Reading a minibinder's interface with a Planctomycetota endonuclease

The binder covers a patch of this endonuclease made of beta strands, flanking helices and short loops, rich in tyrosine, histidine and basic side chains. All structures and binding effects here come from computation, not experiment.

Target: MYYVYILQSLKTGKLYIGHTDNLARRLQEHNTGRGGKYTRQNSPWKLVYSEHRSDRSSAARREQYLKSTRGSQEKKKLAGVFV

Starting binder, 94 residues: MKITEQTFKNVTTAEDVKKAIEEFAKLLENAKVEVEVKDGGFVDITLEVNGKELHSDVSIDDKGGLSHDGQSDPIVLSVEKIDDKTLKIILIEQ

The two are predicted to dock like this:
């Protein structure tokens, strides 16, 4: 079971988009100081969207789309960010 | 749109992921990369391509489960385990 997800910084509103096989662990990694400089500077992070995918390749392709220009409007809609 | 793609074999640890990312960056024009491996299999990536900076993070657990996330626009980095030992990296410049 794989997840595609969107995190939003509660500090800055910035979005992080990704895939994981363990959504709870990933959120904990970013919020407990184990993350990199950028994720610590934008901590804490909130999970604002997630969906399931049956395999790694499908999850990665969905993540790519949401990160792309073509997926930008859908990304904003799913994250609850309207411009 | 420019797409750069490469697969890397024998990638099972965070250090293997770091080496793969560093080798991948050599395929890119006007790129700088910094990769730091942290405790617990966490890999912190800062990539600059043609003056555009991207922050991204990978983790790989002791069972080989990989997670990847990062910023979107203007460049897209995708890091994916396609099997237990093979990593696929794609960079899309829009």
């Amino acid at each position: 079971m794989y997840y595609v997800y969107i995190l939003q910084s509660l500090k800055t509103g910035k979005l992080y988009i990704g895939h994981t096989d363990n959504l709870a662990r990933r959120l904990q990694e970013h919020n407990t100081g184990r993350g990199g400089k950028y994720t610590r500077q934008n901590s804490p992070w909130k999970l604002v969207y997630s969906e399931h995918r049956s395999d790694r390749s499908s999850a990665a392709r969905r993540e790519q789309y949401l990160k792309s220009t073509r997926g930008s409007q859908e990304k904003k809609k799913l994250a609850g960010v309207f411009v | 749109m420019k797409i750069t793609e490469q697969t890397f074999k024998n990638v099972t640890t965070a250090e293997d992921v770091k080496k793969a990312i560093e080798e991948f960056a050599k395929l890119l024009e006007n790129a700088k990369v910094e990769v730091e491996v942290k405790d617990g299999g966490f890999v912190d990536i800062t990539l600059e391509v043609n003056g555009k900076e991207l922050h991204s993070d990978v983790s790989i657990d002791d069972k080989g489960g990989l997670s990847h996330d990062g910023q979107s626009d203007p460049i897209v980095l995708s890091v994916e385990k396609i099997d237990d030992k093979t990593l696929k990296i794609i960079l899309i410049e829009q």

Substitutions always refer to the binder, and target residues are marked as such. Each mutant is made from, and compared with, the parent sequence, the best design up to that point.

Problem: Mutant 1 combines K38H, S56G and E80K. Binder K38 lies near the like-charged target R40, S56 grazes target Y16, and E80 rests against target A60. How does it fare?

Solution: It is predicted to destabilize the complex greatly. No reliable pose emerges, so the cause is unclear, but any relief of repulsion at position 38 is not enough.

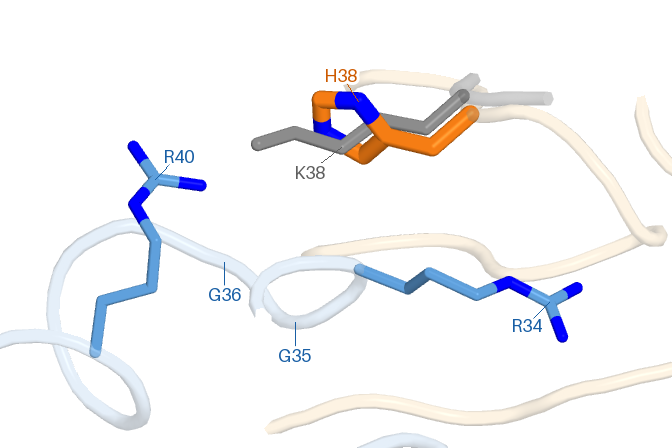
K38H overlaid on the parent pose near target R34 and R40, with the old side chain gray, the new one orange and target residues blue. Here and below, any dashes link polar atoms that lie close in one sampled model; the discussion ignores those that don't recur across predictions.

Problem: Mutant 2 carries V58T and H68R. Binder V58 brushes target R26, while H68 pairs backbones with target H19 and hydrogen-bonds to target E63. What follows?

Solution: The calculation strongly disfavors the pair and finds no dependable pose. Arginine could complement a glutamate, but may be too long for this spot.

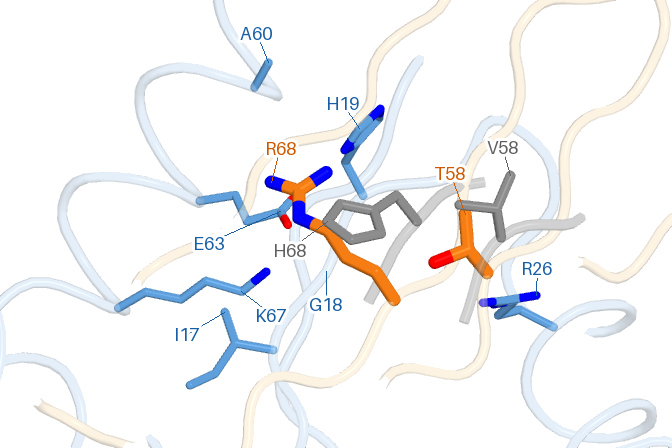
H68R and V58T overlaid on the parent pose, with target H19, R26 and E63.

Problem: Mutant 3 introduces G65R, in faint contact with target D21, and S78Y, where serine hydrogen-bonds and packs with target Q64. What is the effect?

Solution: It underperforms in silico. Binder R65 forms a salt bridge with target D21 but approaches the positive target R25. Y78 packs against target H19, A60 and E63, giving up the bond to target Q64. Binder D57 gains a bond to target T39, while H55 loses its backbone bond to target Y16. Repulsion and added bulk may outweigh the gains.

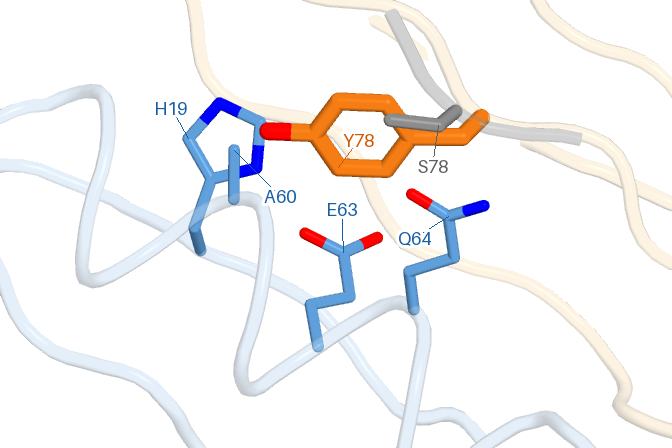
S78Y beside target H19, A60, E63 and Q64.

Problem: Mutant 4 has S56R, L66Q and D83N. The old residues only graze the target: S56 at target Y16, L66 at target H19 and T20, and D83 at target R56. How do they respond?

Solution: The set is predicted to be very harmful, leaving no trustworthy pose. Such faint contacts do not explain this, though the mutant adds net positive charge against a basic surface.

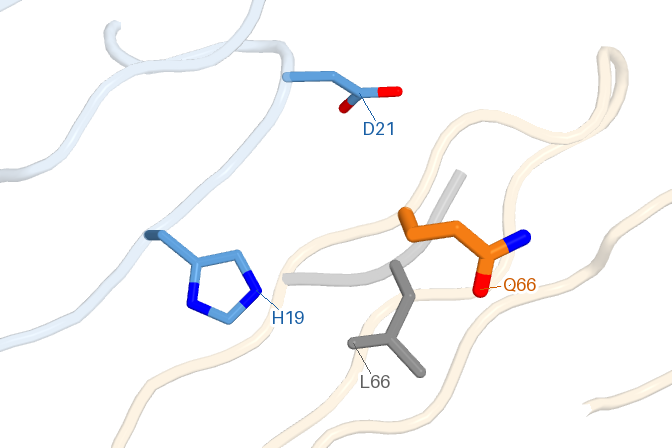
L66Q near target H19 and D21.

Problem: Mutant 5 makes K38T, D39P, S67H and G70F. Binder K38 is near target R40, and D39 skims target R34. S67 hydrogen-bonds to target T20 and R25, and G70 pairs backbones with target I17. What happens?

Solution: Binding is predicted to diminish sharply, with no credible pose. Rings replacing small residues at 67 and 70 may obstruct the close approach of the two strands.

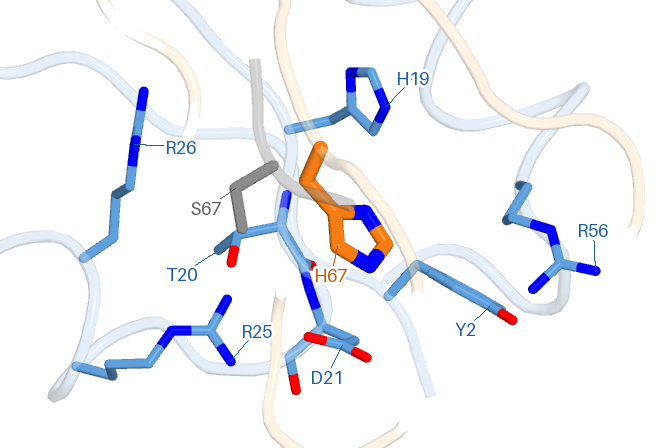
S67H overlaid on the parent pose, with target T20, R25 and R26.

Problem: Mutant 6 joins L66I, on the fringe of target H19 and T20, with S78K, at the serine bonded to target Q64. How does it compare?

Solution: It badly underperforms in silico. Binder I66 stays marginal, and K78 keeps a bond to target Q64 while reaching target A60. Elsewhere, binder H55, D57 and Q71 lose interactions with target Y16 or Y38, suggesting that the binder settles less snugly.

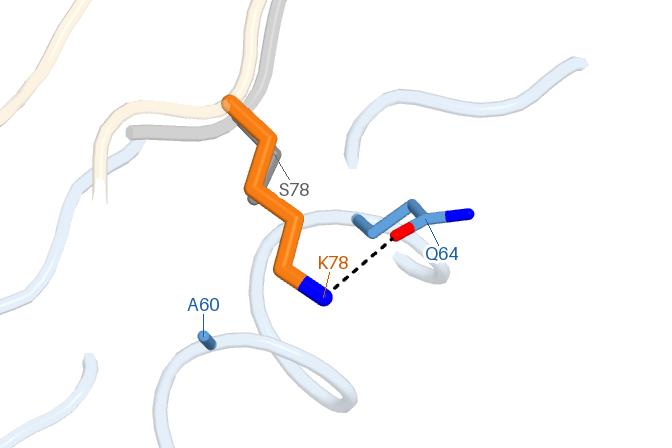
S78K with target A60 and Q64.

Problem: Mutant 7 contains K38Y, S67H, Q71Y and D83E. Binder K38 neighbors target R40, S67 bonds to target T20 and R25, Q71 lies against target Y16 and Y38, and D83 brushes target R56. What results?

Solution: This combination is heavily disfavored by the calculation and cannot be placed reliably. S67H, shared with mutant 5, is a suspect, although it is never tested alone.

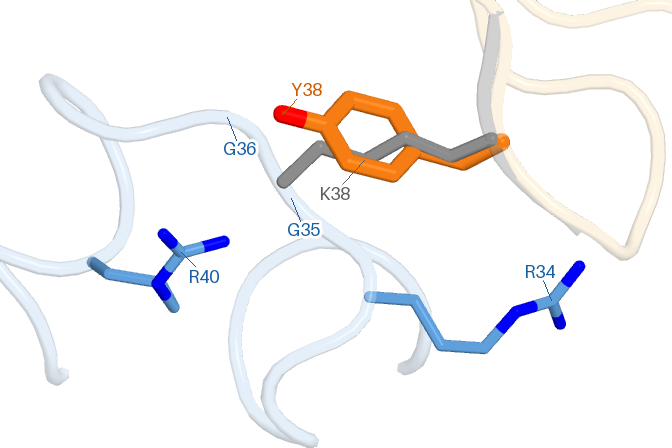
K38Y overlaid on the parent pose near target R34 and R40.

Problem: Mutant 8 brings S72K, V76H, I92L and Q94R. Binder S72 and V76 touch target K67, with S72 also bonded to target K75. I92 grazes target Q64, and Q94 grips target S68 and T69. What is the outcome?

Solution: The complex is predicted to be greatly destabilized. Binder H76 bonds to the target K67 backbone and L92 packs on target Q64, but K72 meets the like-charged target K75, and R94 keeps only its bond to the target T69 side chain. Binder D73 also loses its backbone pairing with target K67. Extra positive charge probably suits this region poorly.

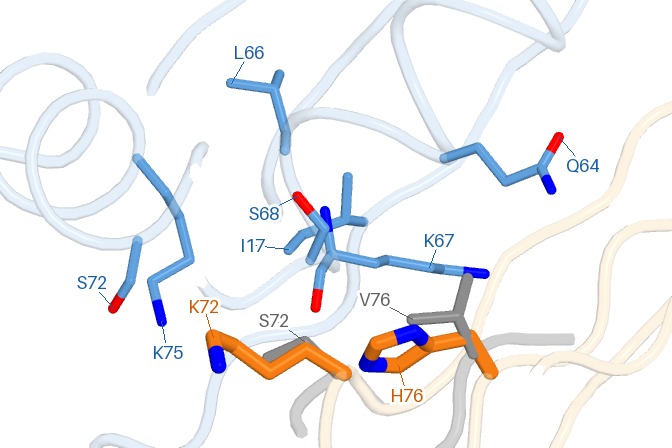
S72K and V76H among target K67, S68 and K75.

Problem: Mutant 9 consists of D61N, H68L and I90H. Binder D61 salt-bridges target R25 while lying near target D21, H68 bonds to target H19 and E63, and I90 skims target Q64. How does it do?

Solution: The calculation strongly disfavors it, and its pose is uncertain. Asparagine cannot keep the salt bridge and leucine's side chain cannot hydrogen-bond, so lost polar contacts are a plausible cause.

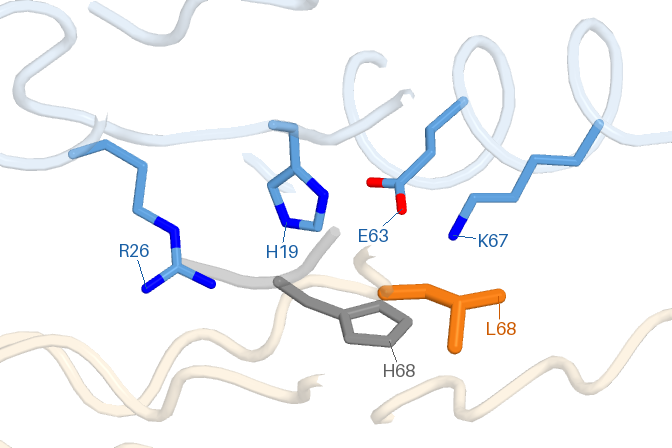
H68L near target H19, E63 and K67.

Problem: Mutant 10 pairs F42Y with S56N. Binder F42 packs against target E29, H30 and G35, and S56 grazes target Y16. What changes?

Solution: The pair is predicted to stabilize the complex and becomes the parent sequence. Binder Y42 hydrogen-bonds to target H30 and the target G36 backbone, while N56 remains peripheral. Binder Q71 and Q94 lose bonds to target Y38 and T69, respectively. A ring with a hydroxyl may suit this polar rim, though its effect is not isolated.

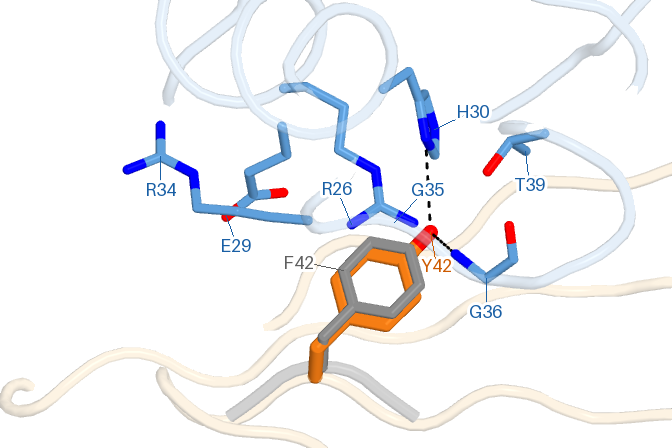
F42Y with target E29, H30, G35 and G36.

Problem: Mutant 11 carries G65N, D73N, V76I and E80T. Binder G65 is just within reach of target D21, D73 pairs backbones with target K67, V76 packs on that lysine, and E80 touches target A60. What is predicted?

Solution: It outperforms in silico, and all four substitutions carry forward. Binder N65 packs against target D21, N73 keeps the backbone pairing, I76 extends to target S68, and T80 bonds to target H19. Modest gains in fit probably offset the bonds that binder S59 and L77 lose to target E29 and K67.

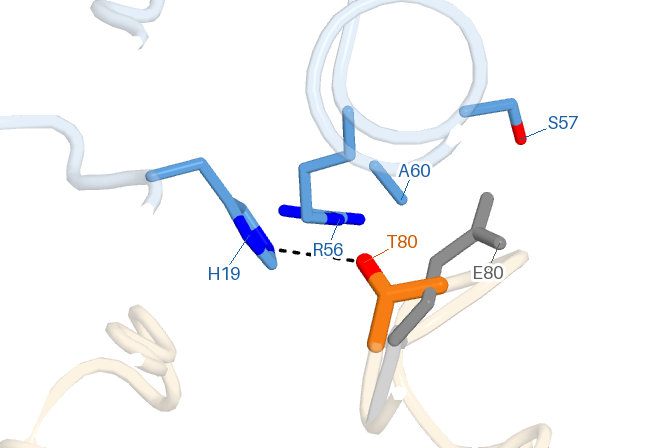
E80T beside target H19, R56 and A60.

Problem: Mutant 12 makes H68Y, N73D, K81R and I90L. Binder H68 engages target H19 and E63, N73 and K81 use their backbones to bond to target K67 and R56, and I90 brushes target Q64. How does it fare?

Solution: These substitutions are predicted to be highly harmful, and no convincing pose appears. N73D merely restores the starting residue, so suspicion falls more on H68Y, whose larger ring may not fit.

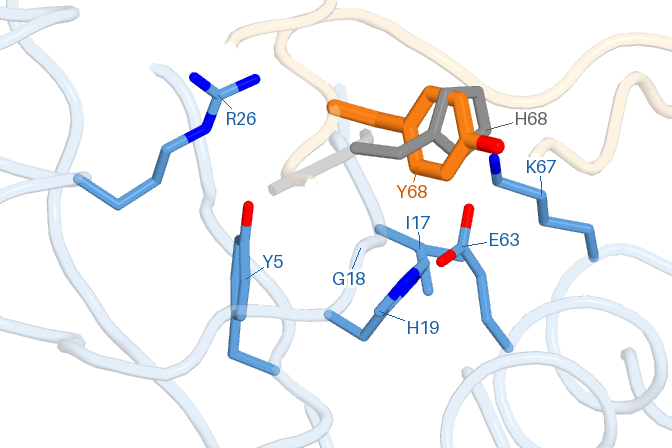
H68Y overlaid on the parent pose, with target H19, E63 and K67.

Problem: Mutant 13 has D57E, D69K and K81R. Binder D57 bonds to target Y16, R26 and G36. D69 bonds to target Y5 and H30 and salt-bridges target R26, while K81 contacts target R56. What follows?

Solution: Predicted binding diminishes steeply, with no reliable pose. Reversing the charge beside target R26 is the likeliest cause, and lengthening D57 may misplace its carboxylate.

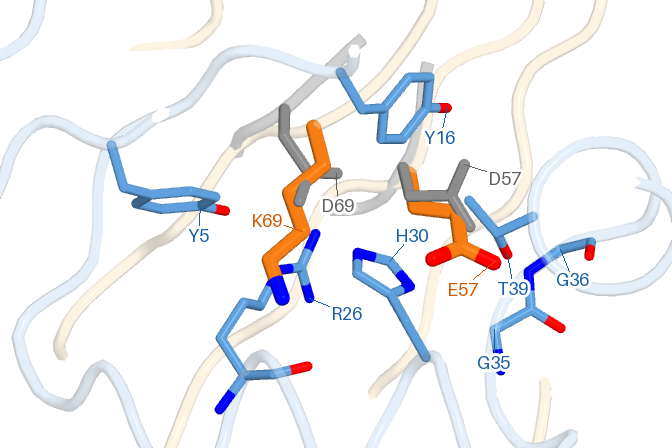
D69K and D57E overlaid on the parent pose, with target Y5, Y16, R26 and H30.

Problem: Mutant 14 introduces H55F, N65L and V79P. Binder H55 bonds through its backbone to target Y16 and leans on target Y38, N65 packs on target D21, and V79 skims target H19. What happens?

Solution: It falls far below the parent sequence in silico and lacks a dependable pose. Proline removes a backbone NH and may distort its strand, while leucine offers an aspartate no polar partner.

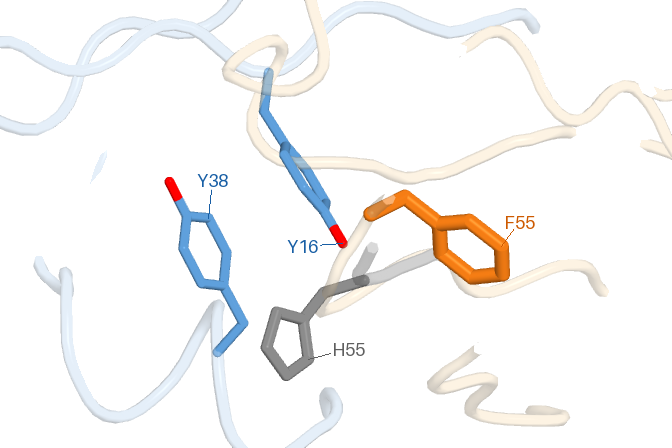
H55F overlaid on the parent pose, with target Y16 and Y38.

Problem: Mutant 15 combines H68T, Q71L and S72Y. Binder H68 contacts target H19 and E63, Q71 packs against target Y16 and Y38, and S72 touches target K67 and bonds to target K75. What is the effect?

Solution: The calculation disfavors it by a wide margin. Binder L71 and Y72 keep the old contacts, with Y72 also reaching target I17. T68 still pairs with target H19 but drops the bond to target E63, and binder H55 and T80 lose bonds to target Y16 and H19. Backbone pairing alone appears insufficient at 68.

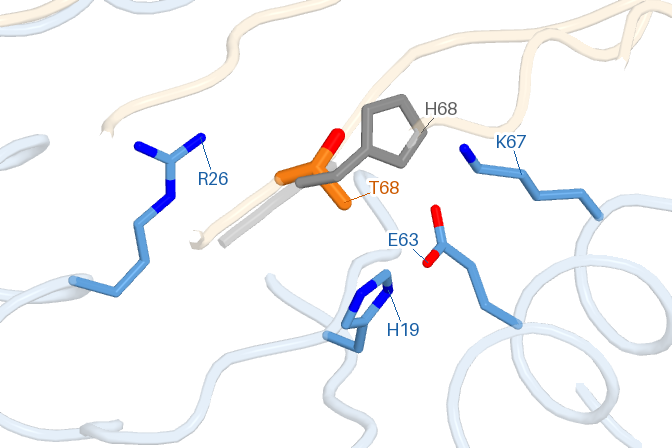
H68T with target H19, R26, E63 and K67.

Problem: Mutant 16 contains P74S, S78V and T80S. Binder P74 has no lasting target contact, S78 bonds to target Q64, and T80 bonds to target H19 and touches target A60. How does it compare?

Solution: It is predicted to boost binding and becomes the parent sequence. Binder V78 trades its hydrogen bond for packing across target A60, E63 and Q64, S80 recedes, and S74 stays clear. Binder D84 gains a salt bridge with target R56, while S72 and K81 lose bonds. Compact valine may fit this helix face better than tyrosine or lysine, though each came with other substitutions.

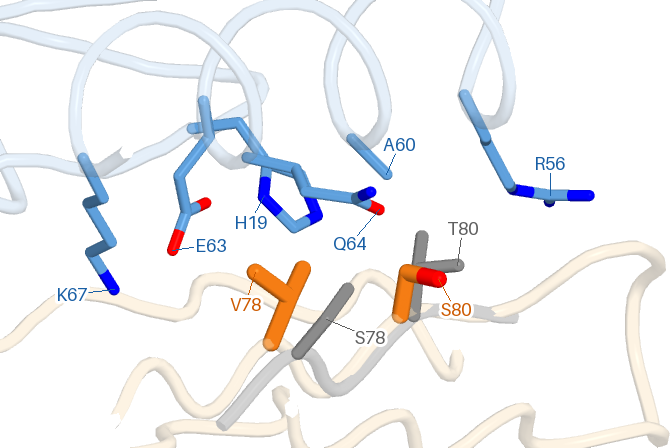
S78V and T80S beside target H19, A60, E63 and Q64.

Problem: Mutant 17 makes D39L, D69L and I76S. Binder D39 has no persistent target contact, D69 bonds to target Y5, R26 and H30, and I76 packs against target K67 and S68. What results?

Solution: A large destabilization of the complex is predicted, with no credible pose. Leucine, like lysine before it, probably fails to satisfy the polar groups around 69, and serine offers less packing at 76.

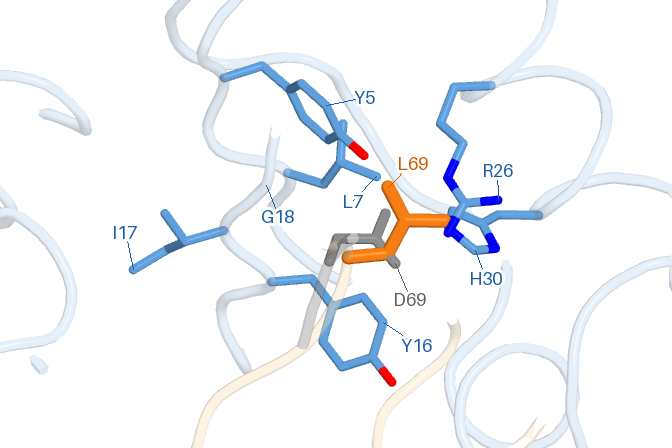
D69L overlaid on the parent pose, with target Y5, Y16, R26 and H30.

The best design is mutant 16, which far outperforms the start in silico and has a confidently modelled interface. It carries F42Y, S56N, G65N, D73N, P74S, V76I, S78V and E80S.

Final binder: MKITEQTFKNVTTAEDVKKAIEEFAKLLENAKVEVEVKDGGYVDITLEVNGKELHNDVSIDDKGNLSHDGQSNSIILVVSKIDDKTLKIILIEQ

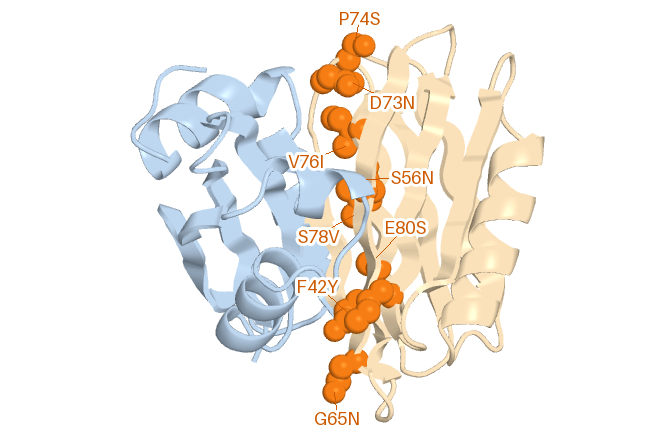
The final complex, with the target pale blue, the binder pale orange and side chains that differ from the start as orange spheres.

The predictions favor a binder strand that pairs with the target through backbone bonds, from binder H68 to target H19 and from binder G70 to target I17. Along it, they favor small polar S67 for target T20 and R25, H68 for target E63, and acidic D69 for target Y5, R26 and H30. Binder D57 beside target Y16 and D61 beside target R25 extend this polar network, while H55 and Q71 cover target Y38.

Around that core, the predictions favor neutral polar N65, which ends up hydrogen-bonded to target D21, and compact hydrophobic I76 and V78 against the target stretch from A60 to S68. Binder Y42 is retained, but finally packs on target R34 instead of keeping its earlier bonds, so its role is less certain.

The features to avoid appear to be added positive charge near the target's arginines and lysines, bulk at binder positions 67, 70 and 78, and loss of the polar groups at 68 and 69. Because every mutant changes several residues, these preferences remain inferences.